Engineer: The target is the STAS domain protein from Enterobacteriaceae: MTPQLTWTREADTLVLAGELDQDVLAPLWDARVEAMNGVTRIDLSQISRVDTGGLALLAHLVNQAKKQGNAVSLSGVNDKVYALAQLYNLPEDVLPRM

The starting antibody Fv, numbered sequentially along each chain, is: VH: EVQLQQSGPVLVKPGASVKISCKASGYTFTDFNMHWVRQSNGKSLEWIGRINPSSGTTSYKHNFKDKASLTVDKSSSTAYMELHSLTSEDSAVYYCARSDWAYWGQGTTLTVSS VL: QAVVTQESALTTSPGETVTLTCRSSTGAEVEIILANWVQEKPDHLFTGLIAGEFIRLPGVPARFSGSLIGDKAALTITGAQTEDEAIYFCALMYKKYWVFGGGTKLTVL

Backbone model:
């Protein structure tokens, strides 16, 4: 039984919903080029859980956007994501928050 | 400080079932999945499965889905693994580990001997 | 089914930089970008070092870093110390299952 991760496009924002953990990342990773095309913001407001695999994916998506010539930032970052980013010493240039 | 405290060593006969516990402290139990891993003869590590302590949802490696049953008790922050129909091939040290792999239990030695 | 390959043993000296590698038989990039590195010290003392390829876990010294080198996940110890003598396991996510490498025994002389 695997929790669902879904993503939708709203203008220049990629909206993620569900659980952002290592069990559910592969479909988004496989779709990353198409999903990140023209994206400047990843909205996490509808994410209920996150782990280190989820954080690594976000960092890789940010880097993917940089390679495609775009700057991406994270919005809707809840207290859990902030706490994990701080716990793991992830700097703003790796996970650009707001 | 994060700790994963496992139940003590177990010696059983073939065909038995055992239940190993892993009590978590120092973090919010439901924030991380719990993995179970075994190490036979001090060699390779085998991933058994994981459980989401919030939902109780489990996932198992194929060869363990009939061997292991994972549960949690949220009120005591304790994860459990029950192993069924034990054979001598199941003799190993069994570990719980938090889903980021940062913290591991001390291991539970299981010996299946006739 | 995926096989995760690591060097069986490496030797280094205090102060040297050493790199351990981890490769999946499938070649799938998603597996190595989620690579985890775990250290085993005597008496079954396991601790995580690196998650998600590059994320240093709590309490891990800054001399440990994770990266990609070609088709491999890599763990680099910059300025190895004698207490770094241990067995290092790589864990990769294959589909929905974790697969561990055989471990690299690092000797620091």
């Amino acid at each position: 039984m695997t929790p669902q991760l879904t993503w939708t496009r709203e203008a220049d924002t990629l909206v993620l919903a569900g659980e952002l953990d290592q069990d559910v990342l592969a479909p988004l990773w496989d779709a990353r080029v198409e999903a990140m095309n023209g994206v400047t913001r990843i909205d996490l407001s509808q994410i209920s859980r996150v782990d280190t695999g989820g954080l690594a994916l976000l960092a890789h998506l940010v880097n993917q956007a940089k390679k495609q010539g775009n700057a991406v930032s994270l919005s809707g970052v809840n207290d859990k994501v902030y706490a994990l980013a701080q716990l793991y010493n992830l700097p703003e240039d790796v996970l650009p928050r707001m | 400080e994060v700790q994963l405290q496992q139940s003590g060593p177990v010696l059983v006969k073939p065909g038995a079932s055992v239940k190993i516990s892993c009590k978590a402290s120092g973090y919010t139990f439901t924030d991380f999945n719990m993995h179970w891993v075994r190490q036979s003869n001090g060699k390779s590590l085998e991933w058994i499965g994981r459980i989401n302590p919030s939902s109780g949802t489990t996932s198992y490696k194929h060869n363990f889905k009939d061997k292991a049953s994972l549960t949690v008790d949220k009120s005591s922050s304790t994860a459990y693994m029950e192993l069924h129909s034990l054979t001598s091939e199941d003799s190993a040290v069994y570990y719980c580990a938090r889903s980021d792999w940062a913290y591991w239990g001390q291991g539970t030695t299981l010996t299946v001997s006739s | 089914q995926a096989v995760v390959t690591q060097e069986s043993a490496l030797t280094t000296s205090p102060g040297e930089t050493v790199t351990l590698t981890c490769r999946s038989s499938t070649g799938a990039e998603v597996e190595i970008i989620l690579a985890n590195w775990v250290q085993e010290k005597p008496d079954h003392l396991f601790t995580g070092l690196i998650a998600g390829e590059f994320i240093r876990l709590p309490g891990v010294p800054a001399r440990f870093s994770g990266s990609l080198i070609g088709d491999k996940a890599a763990l680099t110890i910059t300025g190895a110390q004698t207490e770094d003598e241990a067995i290092y396991f790589c864990a990769l996510m294959y589909k929905k299952y974790w697969v561990f490498g055989g471990g690299t025994k690092l000797t620091v002389l």

Analyst: Every structure and binding outcome here comes from computation, not experiment.

Engineer: The first candidate has H:D100R, L:V30R, L:L34S and L:M93L, with H: and L: marking the heavy and light chains and target residues left unprefixed. How does it fare?

Analyst: Predicted affinity decreases sharply. In the baseline, H:Asp100 in CDR-H3 hydrogen-bonds to Tyr88, L:Val30 rests on Trp29, L:Leu34 on Leu25 and Gly53, and L:Met93 on Gln22. The candidate has no reliable pose, so no single change can be blamed.

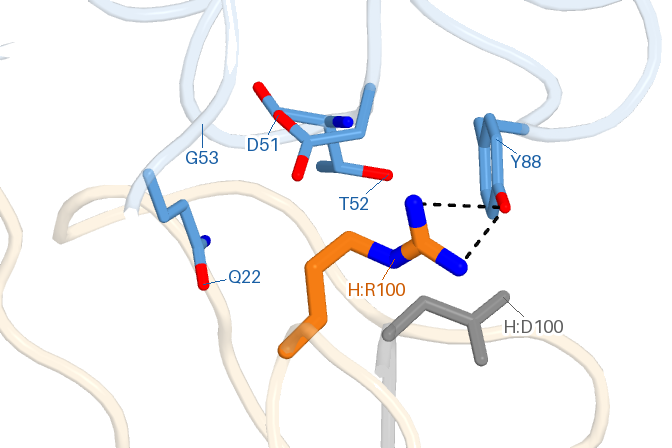
H:D100R is shown near Asp51, Thr52 and Tyr88, with the old side chain gray, the new one orange and target residues blue. Each close-up shows one of several predicted models, with close polar atoms joined by dashes; a bond that most other predictions lack is treated as absent in the text.

Engineer: What about H:F32I, H:R50H, L:I33N and L:F54W?

Analyst: The calculation strongly disfavors them, and again the pose is uncertain. They alter H:Phe32 against Leu84, the H:Arg50 salt bridge to Asp23, L:Ile33 against Trp29 and His60, and L:Phe54 against Ala56, Ala59 and Val94. Disturbing so many contacts together may be too much.

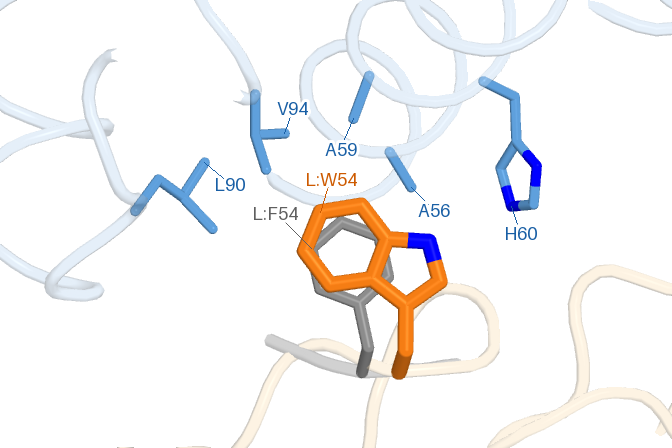
L:F54W is shown with Ala56, Ala59, His60 and Val94.

Engineer: And H:F32Y, H:N52G and L:G52R?

Analyst: These are expected to reduce affinity greatly. L:Gly52 in CDR-L2 lies just beside Thr52 and Ala56, where arginine might not fit. But H:Phe32 also gains a hydroxyl, H:Asn52 loses a side chain that grazes Arg49, and there is no dependable pose to interpret.

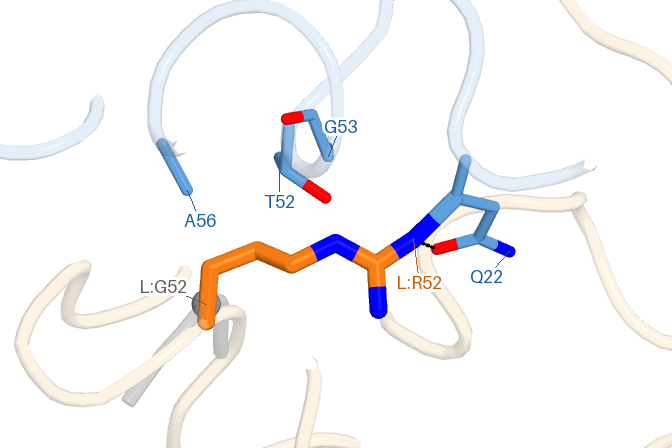
L:G52R is shown with Gln22, Thr52, Gly53 and Ala56.

Engineer: How do H:P53Y, H:T58L, L:G52E and L:F54Y compare?

Analyst: They are inferior by the score. L:Glu52 gains a hydrogen bond to Thr52, but L:Tyr54 keeps only Val94, losing both alanines. Elsewhere, H:Asn33 lets go of Arg49, and L:Glu29 of Trp29 and Arg32. Those losses may outweigh the new bonds. Neither changed CDR-H2 position steadily touches the target.

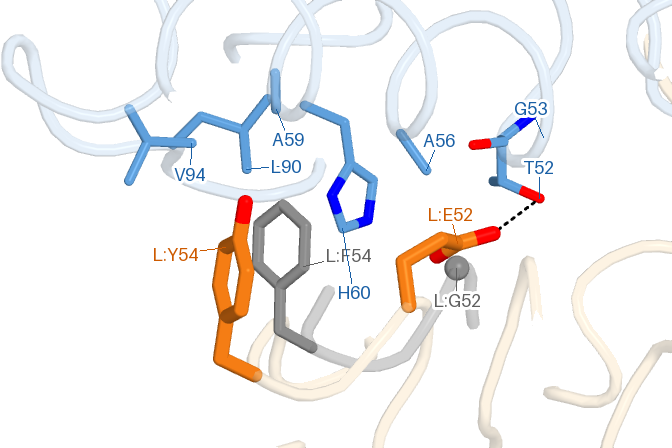
L:F54Y and L:G52E are shown with Thr52, Ala56, Ala59 and Val94.

Engineer: What happens with H:R50K and L:E29D?

Analyst: Predicted affinity is essentially unchanged, and the baseline stays. Lysine preserves the CDR-H2 salt bridge to Asp23. The shorter L:Asp29 in CDR-L1 no longer reaches Trp29 or Arg32, suggesting those contacts are dispensable.

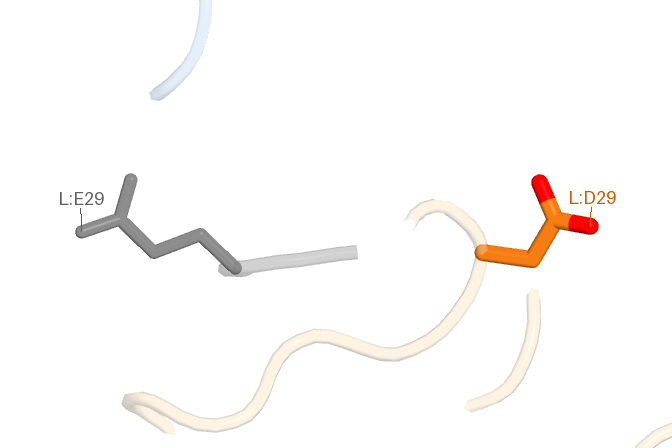
L:E29D is shown with the old binder laid onto the new pose and no target residue near enough to draw.

Engineer: And H:T57S with L:K96N?

Analyst: The calculation rates them about level, so neither is kept. H:Thr57 gives up its contact with Met1, and L:Lys96 its faint ones with Thr2 and Asp23. These apparently contribute little.

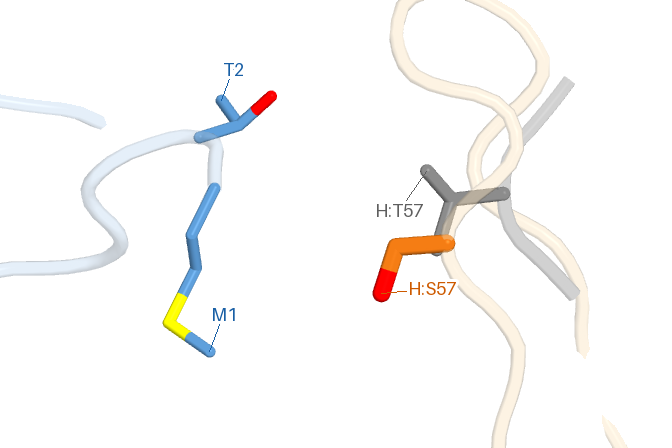
H:T57S is shown with Met1 and Thr2.

Engineer: Next come H:S99E, L:E53T and L:K96R.

Analyst: Predicted affinity increases, and all three enter the baseline. In CDR-H3, H:Ser99 has a backbone hydrogen bond to Gln22, whereas H:Glu99 bonds to both the side chain and backbone of Thr52, despite the like charge of nearby Asp51. L:Arg96 in CDR-L3 settles against Asp23, while L:Thr53 loses the glutamate's hydrogen bond to His60. The Thr52 bonds are a plausible source of the gain, though they are not isolated.

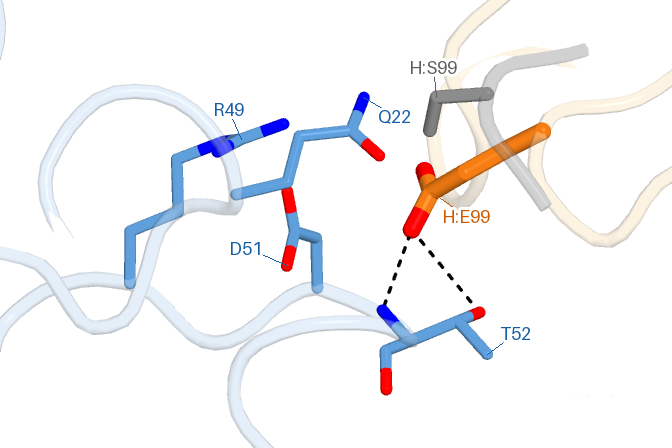
H:S99E is shown with Gln22, Arg49, Asp51 and Thr52.

Engineer: What do H:E99S, L:E29S, L:L34G and L:R96S do?

Analyst: They are predicted to weaken binding substantially. H:Ser99 trades the Thr52 bonds for the old Gln22 bond, L:Gly34 leaves Leu25 and Gly53 uncovered, and L:Ser96 loses Asp23. L:Ser29 swaps the Arg32 salt bridge for a hydrogen bond to Trp29, which seems poor compensation for so many shortened side chains.

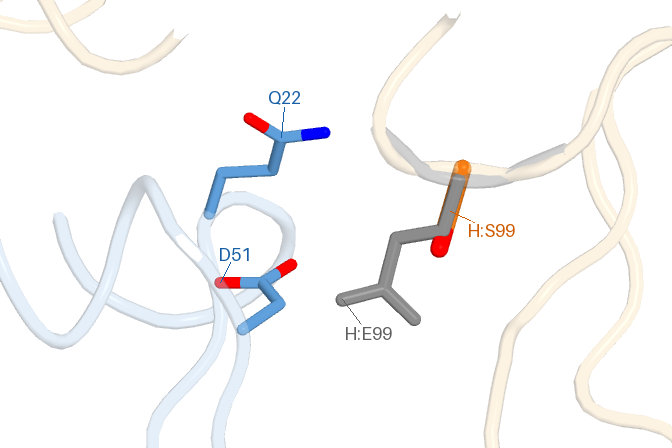
H:E99S is shown with Gln22 and Asp51, with the old binder laid onto the new pose.

Engineer: How about H:R50K, L:L34A and L:I55M?

Analyst: Expected affinity hardly moves, and the baseline stands. H:Lys50 retains the Asp23 salt bridge. L:Ala34 loses the leucine's packing, while L:Met55 in CDR-L2 keeps Tyr88 and Leu90 and exchanges Ala56 for Thr52 and Leu55. The pose shifts, bringing L:Glu31 to Trp29 and Arg32, so new contacts may offset the smaller residue at L:34.

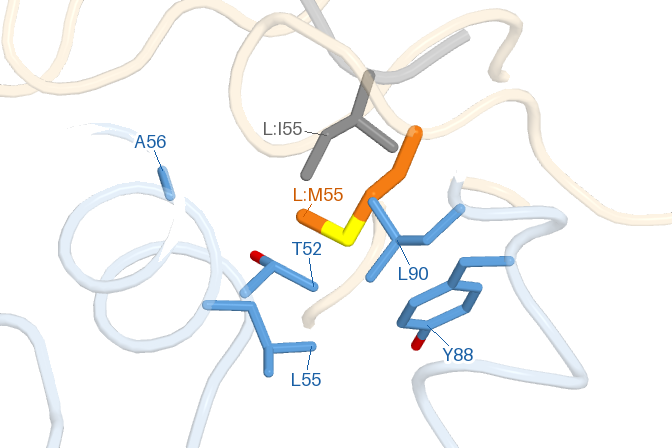
L:I55M is shown with Thr52, Leu55, Ala56, Tyr88 and Leu90.

Engineer: What is the result for H:N33D and L:I33F?

Analyst: The calculation favors the pair, which becomes the baseline. In CDR-H1, H:Asp33 turns a hydrogen bond to Arg49 into a salt bridge, although it sits near the acidic Asp21. In CDR-L1, L:Phe33 keeps the isoleucine's packing on Trp29 and His60 and adds Leu25 and Leu57. A broad ring probably fills that largely hydrophobic helical surface better, but either change could account for the gain.

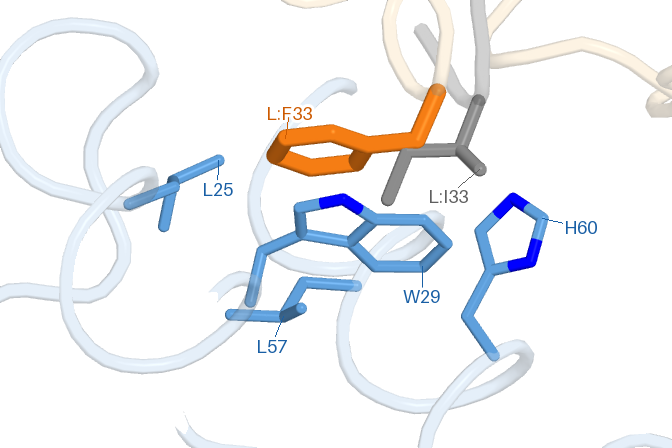
L:I33F is shown with Leu25, Trp29, Leu57 and His60.

Engineer: And H:E99S with L:F33P?

Analyst: Predicted affinity falls steeply. H:Ser99 makes no steady contact, so the glutamate's Thr52 bonds disappear. L:Pro33 keeps only Trp29 of the phenylalanine's partners, and H:Arg50 loses a salt bridge to Asp21. Polar anchoring and hydrophobic cover both seem to suffer.

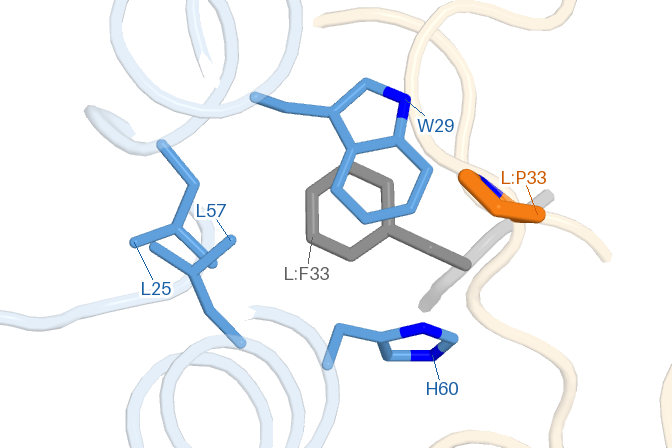
L:F33P is shown with Leu25, Trp29, Leu57 and His60.

Engineer: Where do H:D33L, L:G52N and L:W98N land?

Analyst: They are far inferior by the score. H:Leu33 touches Arg49 but cannot pair with its charge, and L:Asn98 in CDR-L3 loses the tryptophan's packing on Gln22. L:Asn52 adds hydrogen bonds to Gln22, Thr52 and Gly53, and H:Glu99 picks up Arg49, yet these apparently fail to compensate.

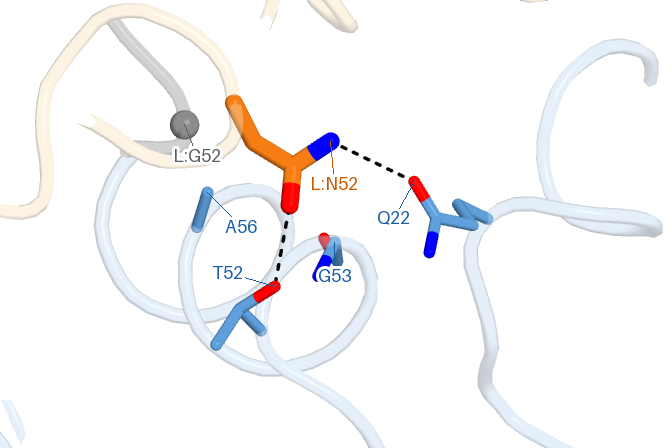
L:G52N is shown with Gln22, Thr52, Gly53 and Ala56.

Engineer: What about H:T57S, H:W101Y, L:I32P and L:M93L?

Analyst: This set is expected to enhance affinity, and all four join the baseline. Only L:93, in CDR-L3, steadily touches the target, meeting Gln22 as either methionine or leucine, so direct contacts don't explain the gain. Elsewhere, H:Phe32 reaches Leu87 and L:Arg96 forms a salt bridge with Asp23, perhaps through small adjustments of the loops.

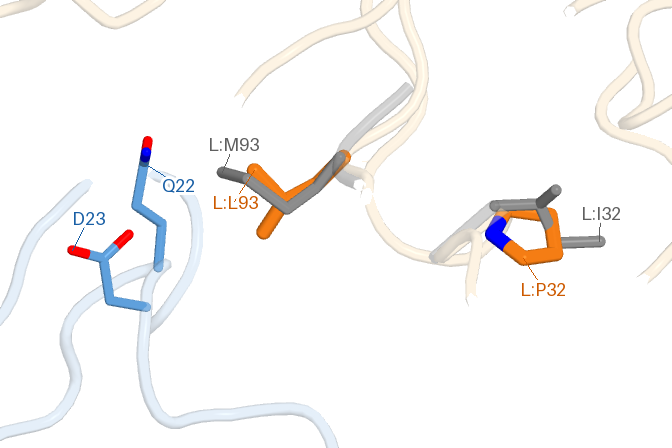
L:M93L and L:I32P are shown with Gln22 and Asp23.

Engineer: How do L:E31F and L:L34G fare?

Analyst: The calculation disfavors them heavily. L:Phe31 removes a negative charge near Asp30 and trades Ala26 for Leu25 and Trp29, which looks reasonable. However, L:Gly34 loses Leu25 and Gly53, and H:Asp100 no longer lies against Tyr88. Since alanine at L:34 is tolerated in another combination, glycine may cost loop rigidity as well as packing, though its effect is not isolated.

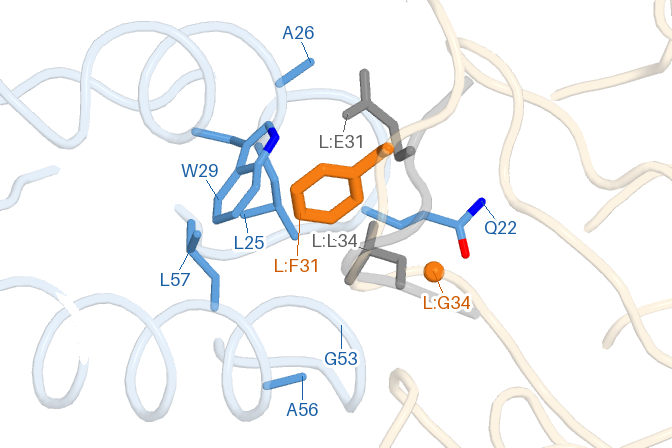
L:E31F and L:L34G are shown with Leu25, Ala26, Trp29 and Gly53.

Engineer: And H:D33S with L:F33P?

Analyst: Binding is predicted to weaken greatly. H:Ser33 gives up the Arg49 salt bridge. L:Pro33 merely brushes Trp29, losing the ring's packing and the backbone hydrogen bond to His60. With H:Glu99 retained this time, the repeated drop casts suspicion on the proline, though it again has a partner change.

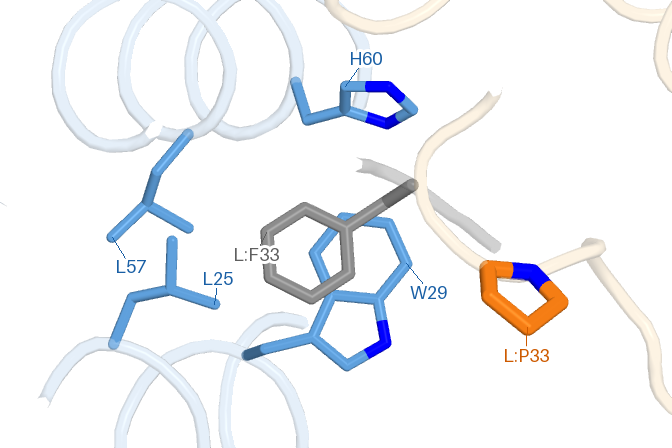
L:F33P is shown beside Leu25, Trp29, Leu57 and His60.

Engineer: Which design is best overall?

Analyst: The one carrying H:N33D, H:T57S, H:S99E, H:W101Y, L:I32P, L:I33F, L:E53T, L:M93L and L:K96R. Its predicted affinity is far above the start's, and its modelled interface is confident. The sequence is: VH: EVQLQQSGPVLVKPGASVKISCKASGYTFTDFDMHWVRQSNGKSLEWIGRINPSSGSTSYKHNFKDKASLTVDKSSSTAYMELHSLTSEDSAVYYCAREDYAYWGQGTTLTVSS VL: QAVVTQESALTTSPGETVTLTCRSSTGAEVEPFLANWVQEKPDHLFTGLIAGTFIRLPGVPARFSGSLIGDKAALTITGAQTEDEAIYFCALLYKRYWVFGGGTKLTVL

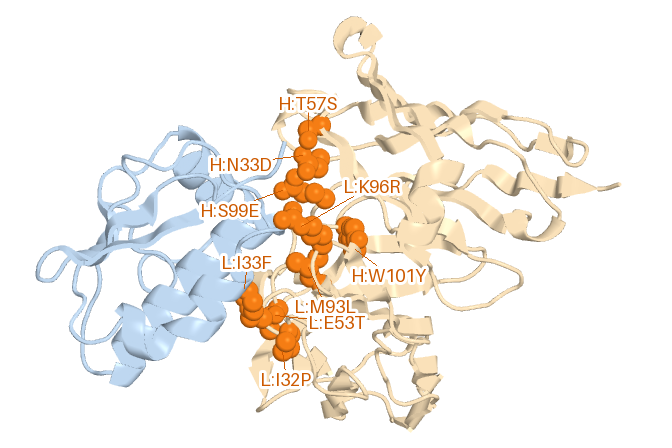
The whole final complex is shown with the target pale blue, the binder pale orange and side chains that differ from the start as orange spheres.

Engineer: What does this target want from a binder?

Analyst: The predictions favor hydrophobic cover on its helices. That means an aromatic ring at L:33 over Leu25, Trp29, Leu57 and His60, with L:Leu34 alongside and L:Phe54 on Ala56, Ala59 and Val94. Isoleucine or possibly methionine suits L:55, joining L:Leu57 and L:Pro58 around Tyr88, while H:Phe32 covers Leu84 and Leu87.

Around the polar loops, they favor matched partners: aspartate at H:33 for Arg49, positive side chains at H:50 and L:96 for Asp23, and L:Trp98 against Gln22. H:Glu99 and H:Asp100 supply hydrogen bonds to Thr52 and Tyr88.

They disfavor candidates with proline at L:33, glycine at L:34, a larger residue replacing L:Gly52, or the acid removed from H:33 or H:99. Because changes always come in groups, these preferences are inferences, but together they suggest that extra hydrogen bonds seldom repay the loss of established packing and charge pairs.